The target, a DUF3368 domain-containing protein: MISNTSPLILLSKLGKLAILKDLFNNITISKEVQEEVITPNRADAQTIQEAINQNWIKVKESKTKKDLGLGKGENSVILLAHEKKDTLIIDDAAGVKMARSLGIPILRTTSVFFLALKKNLINKEQTIKLLNKLIEEGYYIAPKHYTRLLDKLREK

The starting binder, a 122-residue nanobody: QVQLQESGGGSVQPGGSLTLSCAASGYDFSELVMGWFRQAPGKENEGVAAISLNGAFTTYADSVKGRFTISRDNAKDTVYLRMNSLKPEDTAIYYCASNVDGYLGFELYDYWGQGTQVTVSS

The two are predicted to dock like this:
């Protein structure tokens, strides 16, 4: 499992970064993503740095160097996910489009919550609260997609 | 919405081969992750194989790895499961499923076919 910058920052801001450890045991990021998430004097940066120090967030570099026309972090993790044949956690529309065009499996931050619900790491009430907090942090979700996510919560 | 129709089920002897097909409609097939699931009598539904949007990435249950091959033809809106070296324990109803989220695992599937019976017996 490979992650882009914004899923890590968002989950850290929500106090839920550890969900990634519980679901996947470890996460891989690029050096470029590490540089983007590690900023002095921020609580979310400290939580992510601690996860790196505990070695459940691992830092790797892609062997392929190709400009995909994206930000450095996104470019690097798309190449790494393609090279490792692994799933990429990514939310940005341009990055998602590029990953999909390369056939890279993706997981959005919202999907992380539904996986956690399926694994009984969180309950339905917690899932709704996390979705709402995600929107409050500036995560864009189209109204039709939000309705579909609520419908999934009514199932089992 | 996405509609899925399986075909190609039947009875075969142990060691035999069978190919399942699943035709999709009502959605852009190139945007669907496709999967095959099965439910044996008295058992829970389990994931068998899944394939990414362009077919570049696949995953298999350990029990079928090396024997089963998932493939897709985006020009025909069809996903396939080629099953070789069939065993009695492969007897099940096989379901085609899809997810719109792009996840290659065996979770988060939104749309399901009606299923097709595969029977492996002497």

The site combined a target loop, Gly103 to Leu107, with helical surfaces bearing hydrophobic Phe114 and Leu115 and basic Arg100, Arg148 and Lys152. The nanobody approached it mainly through CDR2 and CDR3. Residues are numbered sequentially along each chain, not by an antibody scheme. Nothing was measured at the bench: all structures and effects on binding are a model's predictions. Each step was made on, and compared with, the best design so far, called the template.

The first step combined Val100Pro, Asp101Tyr and Leu108Ile in CDR3. Val100 and Asp101 had made backbone hydrogen bonds with target Arg100, Asp101 had also formed salt bridges with target Arg148 and Lys152, and Leu108 had rested on target Phe114 and Leu115. Predicted binding was greatly reduced, and the variant could not be placed reliably. Lost charge pairing or a constrained backbone may have contributed, but no swap was tested alone.

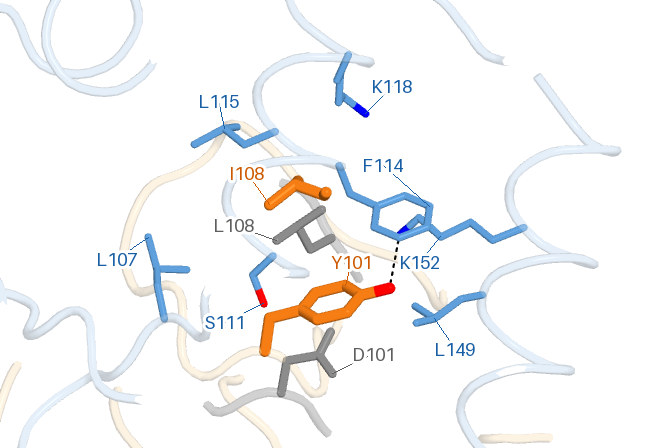
Asp101Tyr and Leu108Ile near target Phe114, Leu115 and Lys152, with old side chains gray, new ones orange and target residues blue. In every panel, a dashed line is a polar contact in that particular model; the text goes by what most predictions agree on, which may be fewer bonds.

Leu53Trp changed a CDR2 residue that had leaned on target Arg100. The predicted effect was positive, and the variant became the template. Tryptophan kept that contact and reached target Ala99 and Ile106, while binder Glu31 also settled against Arg100. The broad indole ring probably covered surface that leucine had left open.

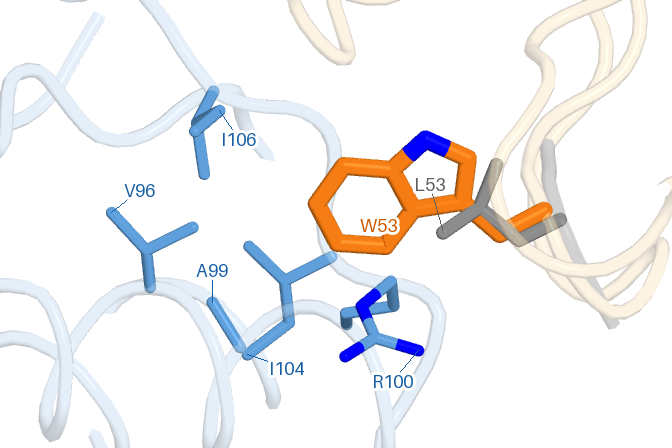
Leu53Trp beside target Ala99, Arg100 and Ile106.

Tyr111Phe removed a hydroxyl from a CDR3 residue with no lasting target contact. Predicted binding was essentially unchanged, and the swap was not kept. Phenylalanine did not engage the target either, suggesting that the hydroxyl mattered little.

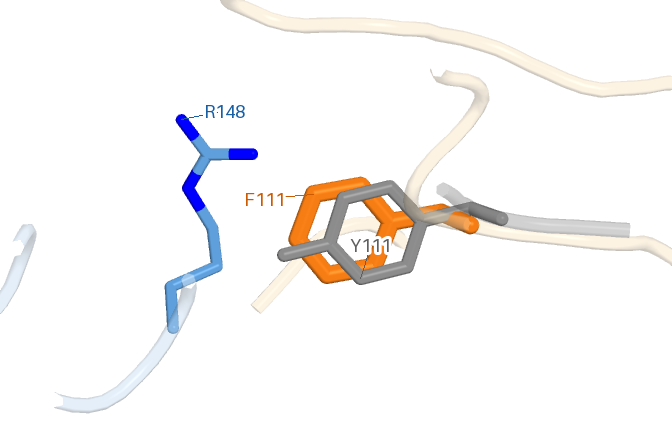
Tyr111Phe shown with target Arg148.

Asn54Ser shortened a CDR2 side chain that had grazed target Ser101, Leu102 and Gly103. Computed binding went down. Serine retained only a faint contact with Gly103, so it may have been too small to fill the space beside the loop.

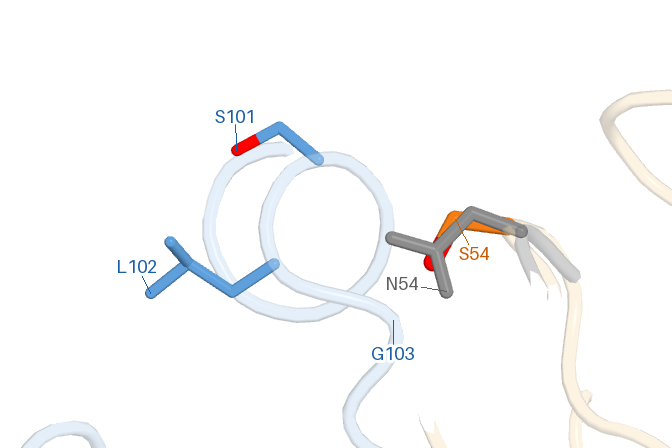
Asn54Ser beside target Ser101, Leu102 and Gly103.

Next came Gly102Lys, Leu108Phe and Tyr111Lys. Binder Gly102 had shared a backbone hydrogen bond with target Ile106, Leu108 had covered target Phe114 and Leu115, and Tyr111 had lacked a steady partner. The set was predicted to impair binding severely, and no dependable pose emerged. Lysine may have crowded the backbone pairing, and added positive charge would plausibly suit this basic site poorly.

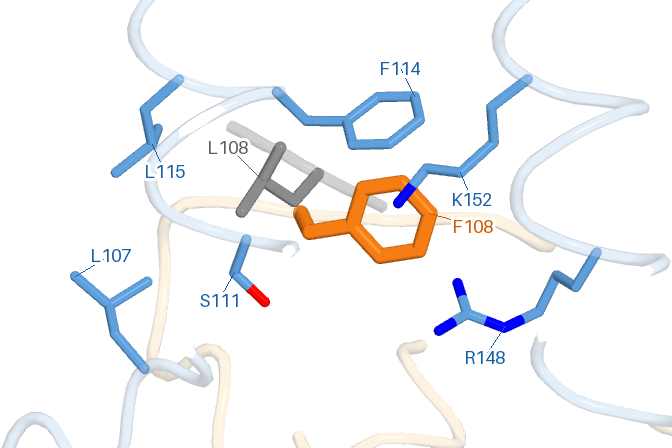
Leu108Phe, overlaid on the template's pose, with target Phe114 and Leu115.

Gly102Ala was paired with Glu107Lys. The glycine had bonded to the backbone of target Ile106, while Glu107 had lain against target Leu115 and formed a salt bridge with Lys119. Computed binding fell sharply, again without a trustworthy pose. Even a methyl group might not fit where the backbones met, although the charge reversal could equally explain the loss.

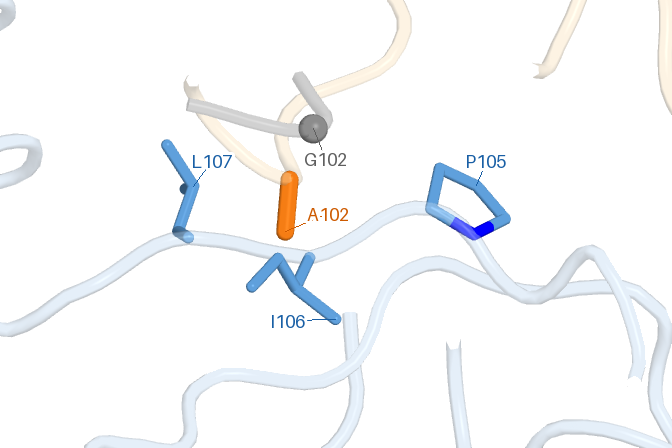
Gly102Ala, overlaid on the template's pose, with target Pro105, Ile106 and Leu107.

Asn54Thr and Asp110Glu followed. Asn54 had skimmed target Ser101 to Gly103, and Asp110 had paired with target Arg148 and Lys152. Predicted binding improved, and both swaps entered the template. Thr54 sat firmly against Gly103, while Glu110 kept the salt bridges and also lay along Lys152. Threonine's methyl group and glutamate's longer reach may each have tightened the fit, but their shares could not be separated.

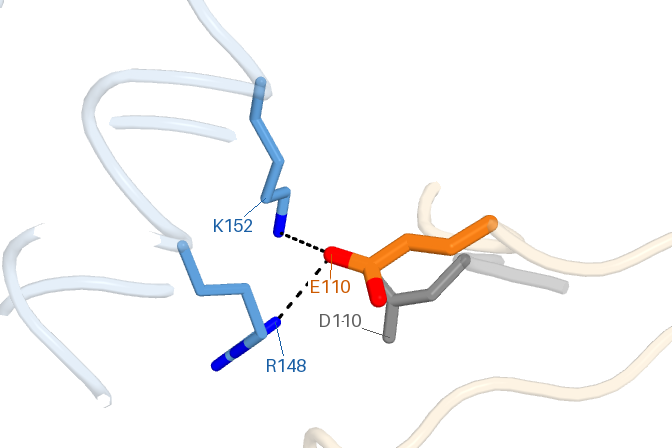
Asp110Glu with target Arg148 and Lys152.

Tyr103Glu replaced a CDR3 residue that had contacted target Leu107 and Leu115 and bonded to the backbone of Ile106. The predicted effect was negative. Glutamate kept the backbone bond and the Leu107 contact but lost Leu115. Elsewhere, binder Glu107 gained polar links to target Lys118, and binder Glu110 lost its packing against target Lys152. The target's leucines probably favored an aromatic ring over a carboxylate.

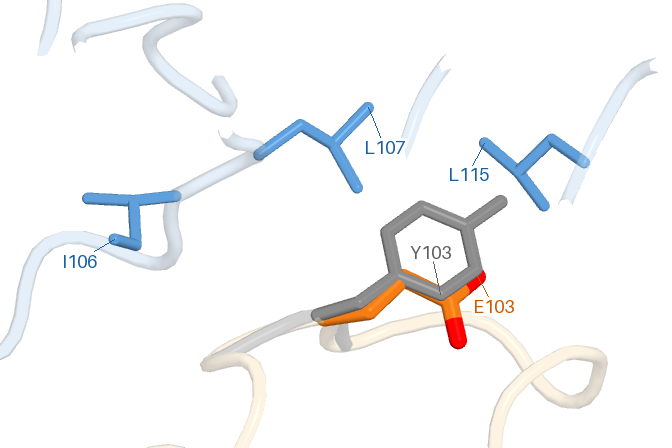
Tyr103Glu beside target Ile106, Leu107 and Leu115.

Another step joined Ala56Asn to Glu110Phe. Ala56 had brushed target Leu102 and Gly103, and Glu110 had held salt bridges with target Arg148 and Lys152. Predicted binding dropped steeply. Asn56 remained peripheral, while Phe110 lay against target Arg148, Leu149 and Lys152 without pairing their charges. Binder Asp101 also lost its bridge to Lys152. The new nonpolar contact apparently could not repay the electrostatic loss.

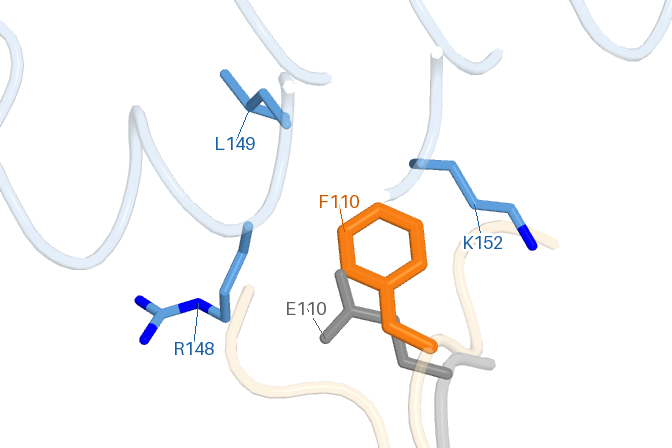
Glu110Phe with target Arg148, Leu149 and Lys152.

Trp53Ile came with the reversions Thr54Asn and Glu110Asp. On the target, Trp53 had covered Ala99, Arg100 and Ile106, Thr54 had met Gly103, and Glu110 had engaged Arg148 and Lys152. The predicted effect was strongly negative. Ile53 reached only Arg100, Asn54 made glancing contacts, and Asp110 kept the salt bridges without the packing. Binder Ser52 lost its hydrogen bond to Gly103, and binder Glu31 traded packing on Arg100 for a backbone hydrogen bond. Undoing the earlier gains in fit was the likely cause.

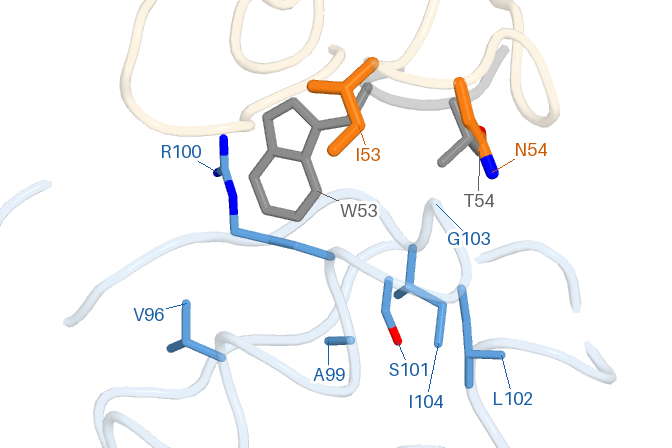
Trp53Ile and Thr54Asn beside target Ala99, Arg100 and Gly103.

Tyr103Asp, Leu104Tyr and Glu107Lys were then made together. Tyr103 had lain on target Leu107 and Leu115, Leu104 on target Pro105, and Glu107 on target Leu115, Lys118 and its salt-bridge partner Lys119. Computed binding went far down, and the binder's placement was uncertain. Losing the ring at 103 and putting lysine near target lysines were plausible causes, while the effect of Leu104Tyr remained unknown.

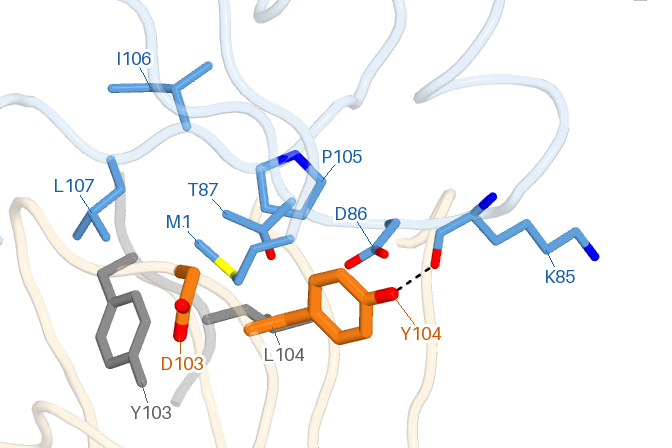
Tyr103Asp and Leu104Tyr near target Thr87, Pro105 and Leu107.

Ser30Asp in CDR1 accompanied Val100Ile and Tyr109Phe in CDR3. In the template, Ser30 had lightly touched target Arg100, Val100 had rested against target Arg148, and Tyr109 had made no persistent contact. The combination was predicted to improve binding and was carried forward. Each new residue behaved much like its predecessor, though binder Tyr103 gained contact with target Thr87. The contacts did not clearly explain the gain or assign it to any one swap.

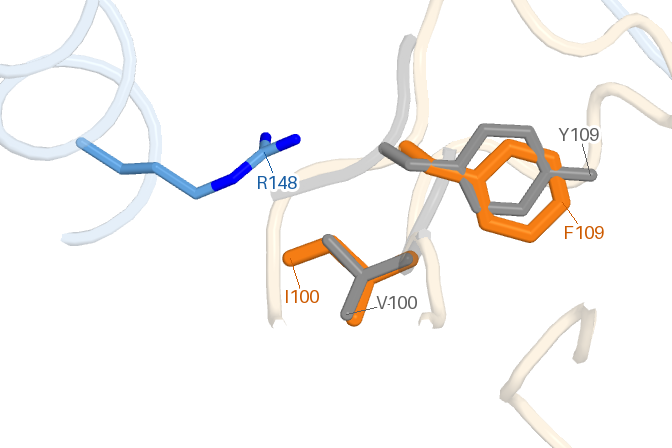
Val100Ile and Tyr109Phe with target Arg148.

Leu108Ser was tested alone, at the position that had covered target Phe114 and Leu115. Predicted binding was heavily reduced. Serine only grazed Leu115, and binder Glu107 lost its salt bridge to target Lys119. A small polar side chain probably left the hydrophobic patch exposed and loosened the neighboring stretch of CDR3.

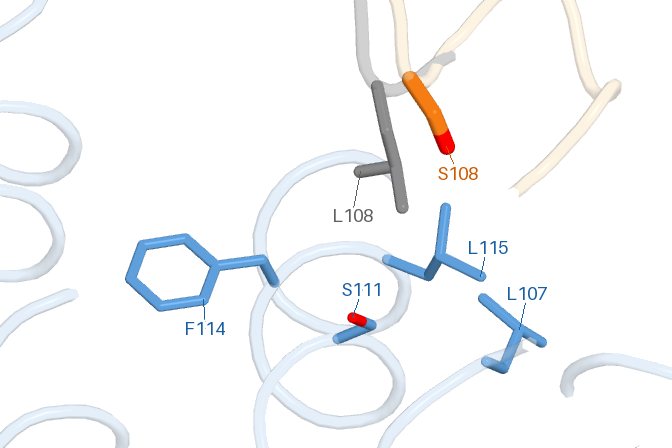
Leu108Ser beside target Ser111, Phe114 and Leu115.

Ser52Tyr and Leu108Tyr replaced the serine that had bonded to the backbone of target Gly103 and the leucine on target Phe114 and Leu115. Computed binding went down markedly, with no credible pose to inspect. Either ring might have been too bulky for its position.

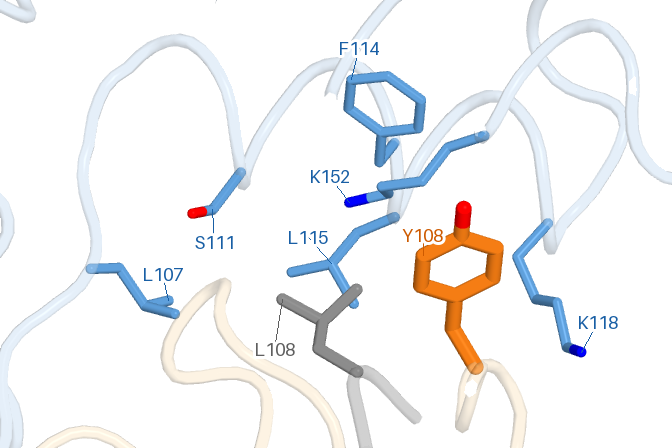
Leu108Tyr with target Phe114, Leu115 and Lys118.

Ile100Asp, Asp101Glu and Leu108Ile were also combined. Ile100 had leaned on target Arg148, Asp101 had paired with target Arg148 and Lys152, and Leu108 had sat on target Phe114 and Leu115. The swaps were predicted to impair binding greatly. Asp100 formed a salt bridge with Arg148, while Glu101 bridged target Arg108 and Lys152 and hydrogen-bonded to target Ser111 and His145. Binder Glu31 and Glu110 gained salt bridges too, but Ile108 merely skimmed the hydrophobic patch. The added polar contacts may have been unable to offset poorer packing.

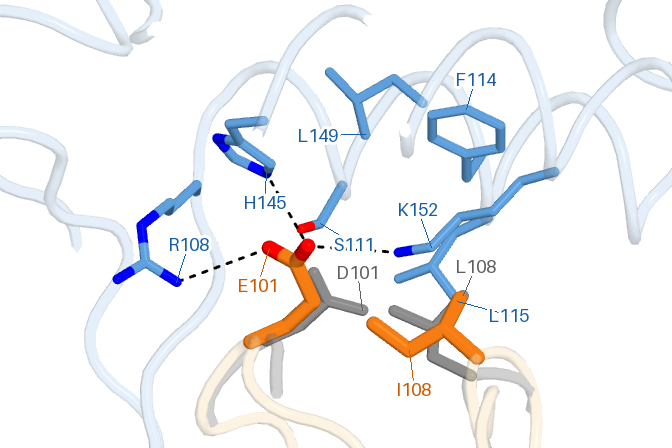
Asp101Glu and Leu108Ile among target Arg108, Phe114, Leu115, His145 and Lys152.

The best design carried Ser30Asp, Leu53Trp, Asn54Thr, Val100Ile, Tyr109Phe and Asp110Glu. Its predicted binding was greatly improved over the start, and its interface was modelled with confidence.

Its sequence: QVQLQESGGGSVQPGGSLTLSCAASGYDFDELVMGWFRQAPGKENEGVAAISWTGAFTTYADSVKGRFTISRDNAKDTVYLRMNSLKPEDTAIYYCASNIDGYLGFELFEYWGQGTQVTVSS

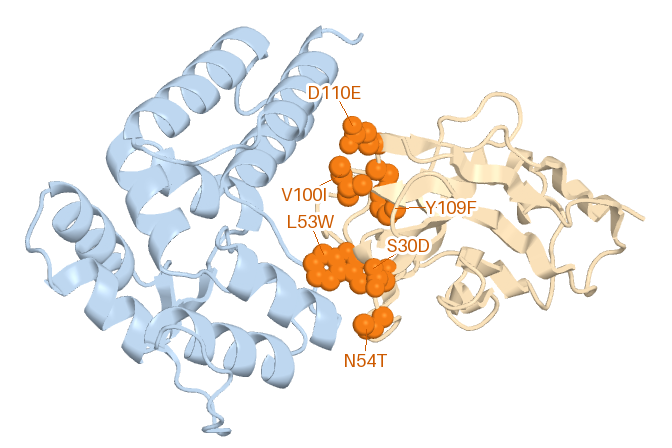
The final complex, with the target pale blue, the binder pale orange and side chains that differ from the start as orange spheres.

The predictions favored a binder that followed the target's loop closely and covered the nonpolar surface around it. In CDR2, that meant a broad aromatic at 53, with Ser52 and Thr54 against target Gly103 and Phe57, which was never varied, over target Ile104 and Pro105. In CDR3, Gly102 and Tyr103 paired with the backbone of target Ile106, and Leu108 covered target Phe114 and Leu115. Single swaps gave the clearest support to Trp53, Tyr103 and Leu108.

Around that core, the predictions favored acidic side chains at binder positions 101, 107 and 110, facing target Arg148, Lys152 and Lys119. They disfavored a small polar residue at 108 and an acid at 103. On evidence from combined swaps only, they also argued against a side chain at 102, bulk at 52, lysine at 107, aromatics at 101 or 110, and isoleucine or aromatics at 108. Extra salt bridges were not predicted to rescue a design that gave up its hydrophobic fit.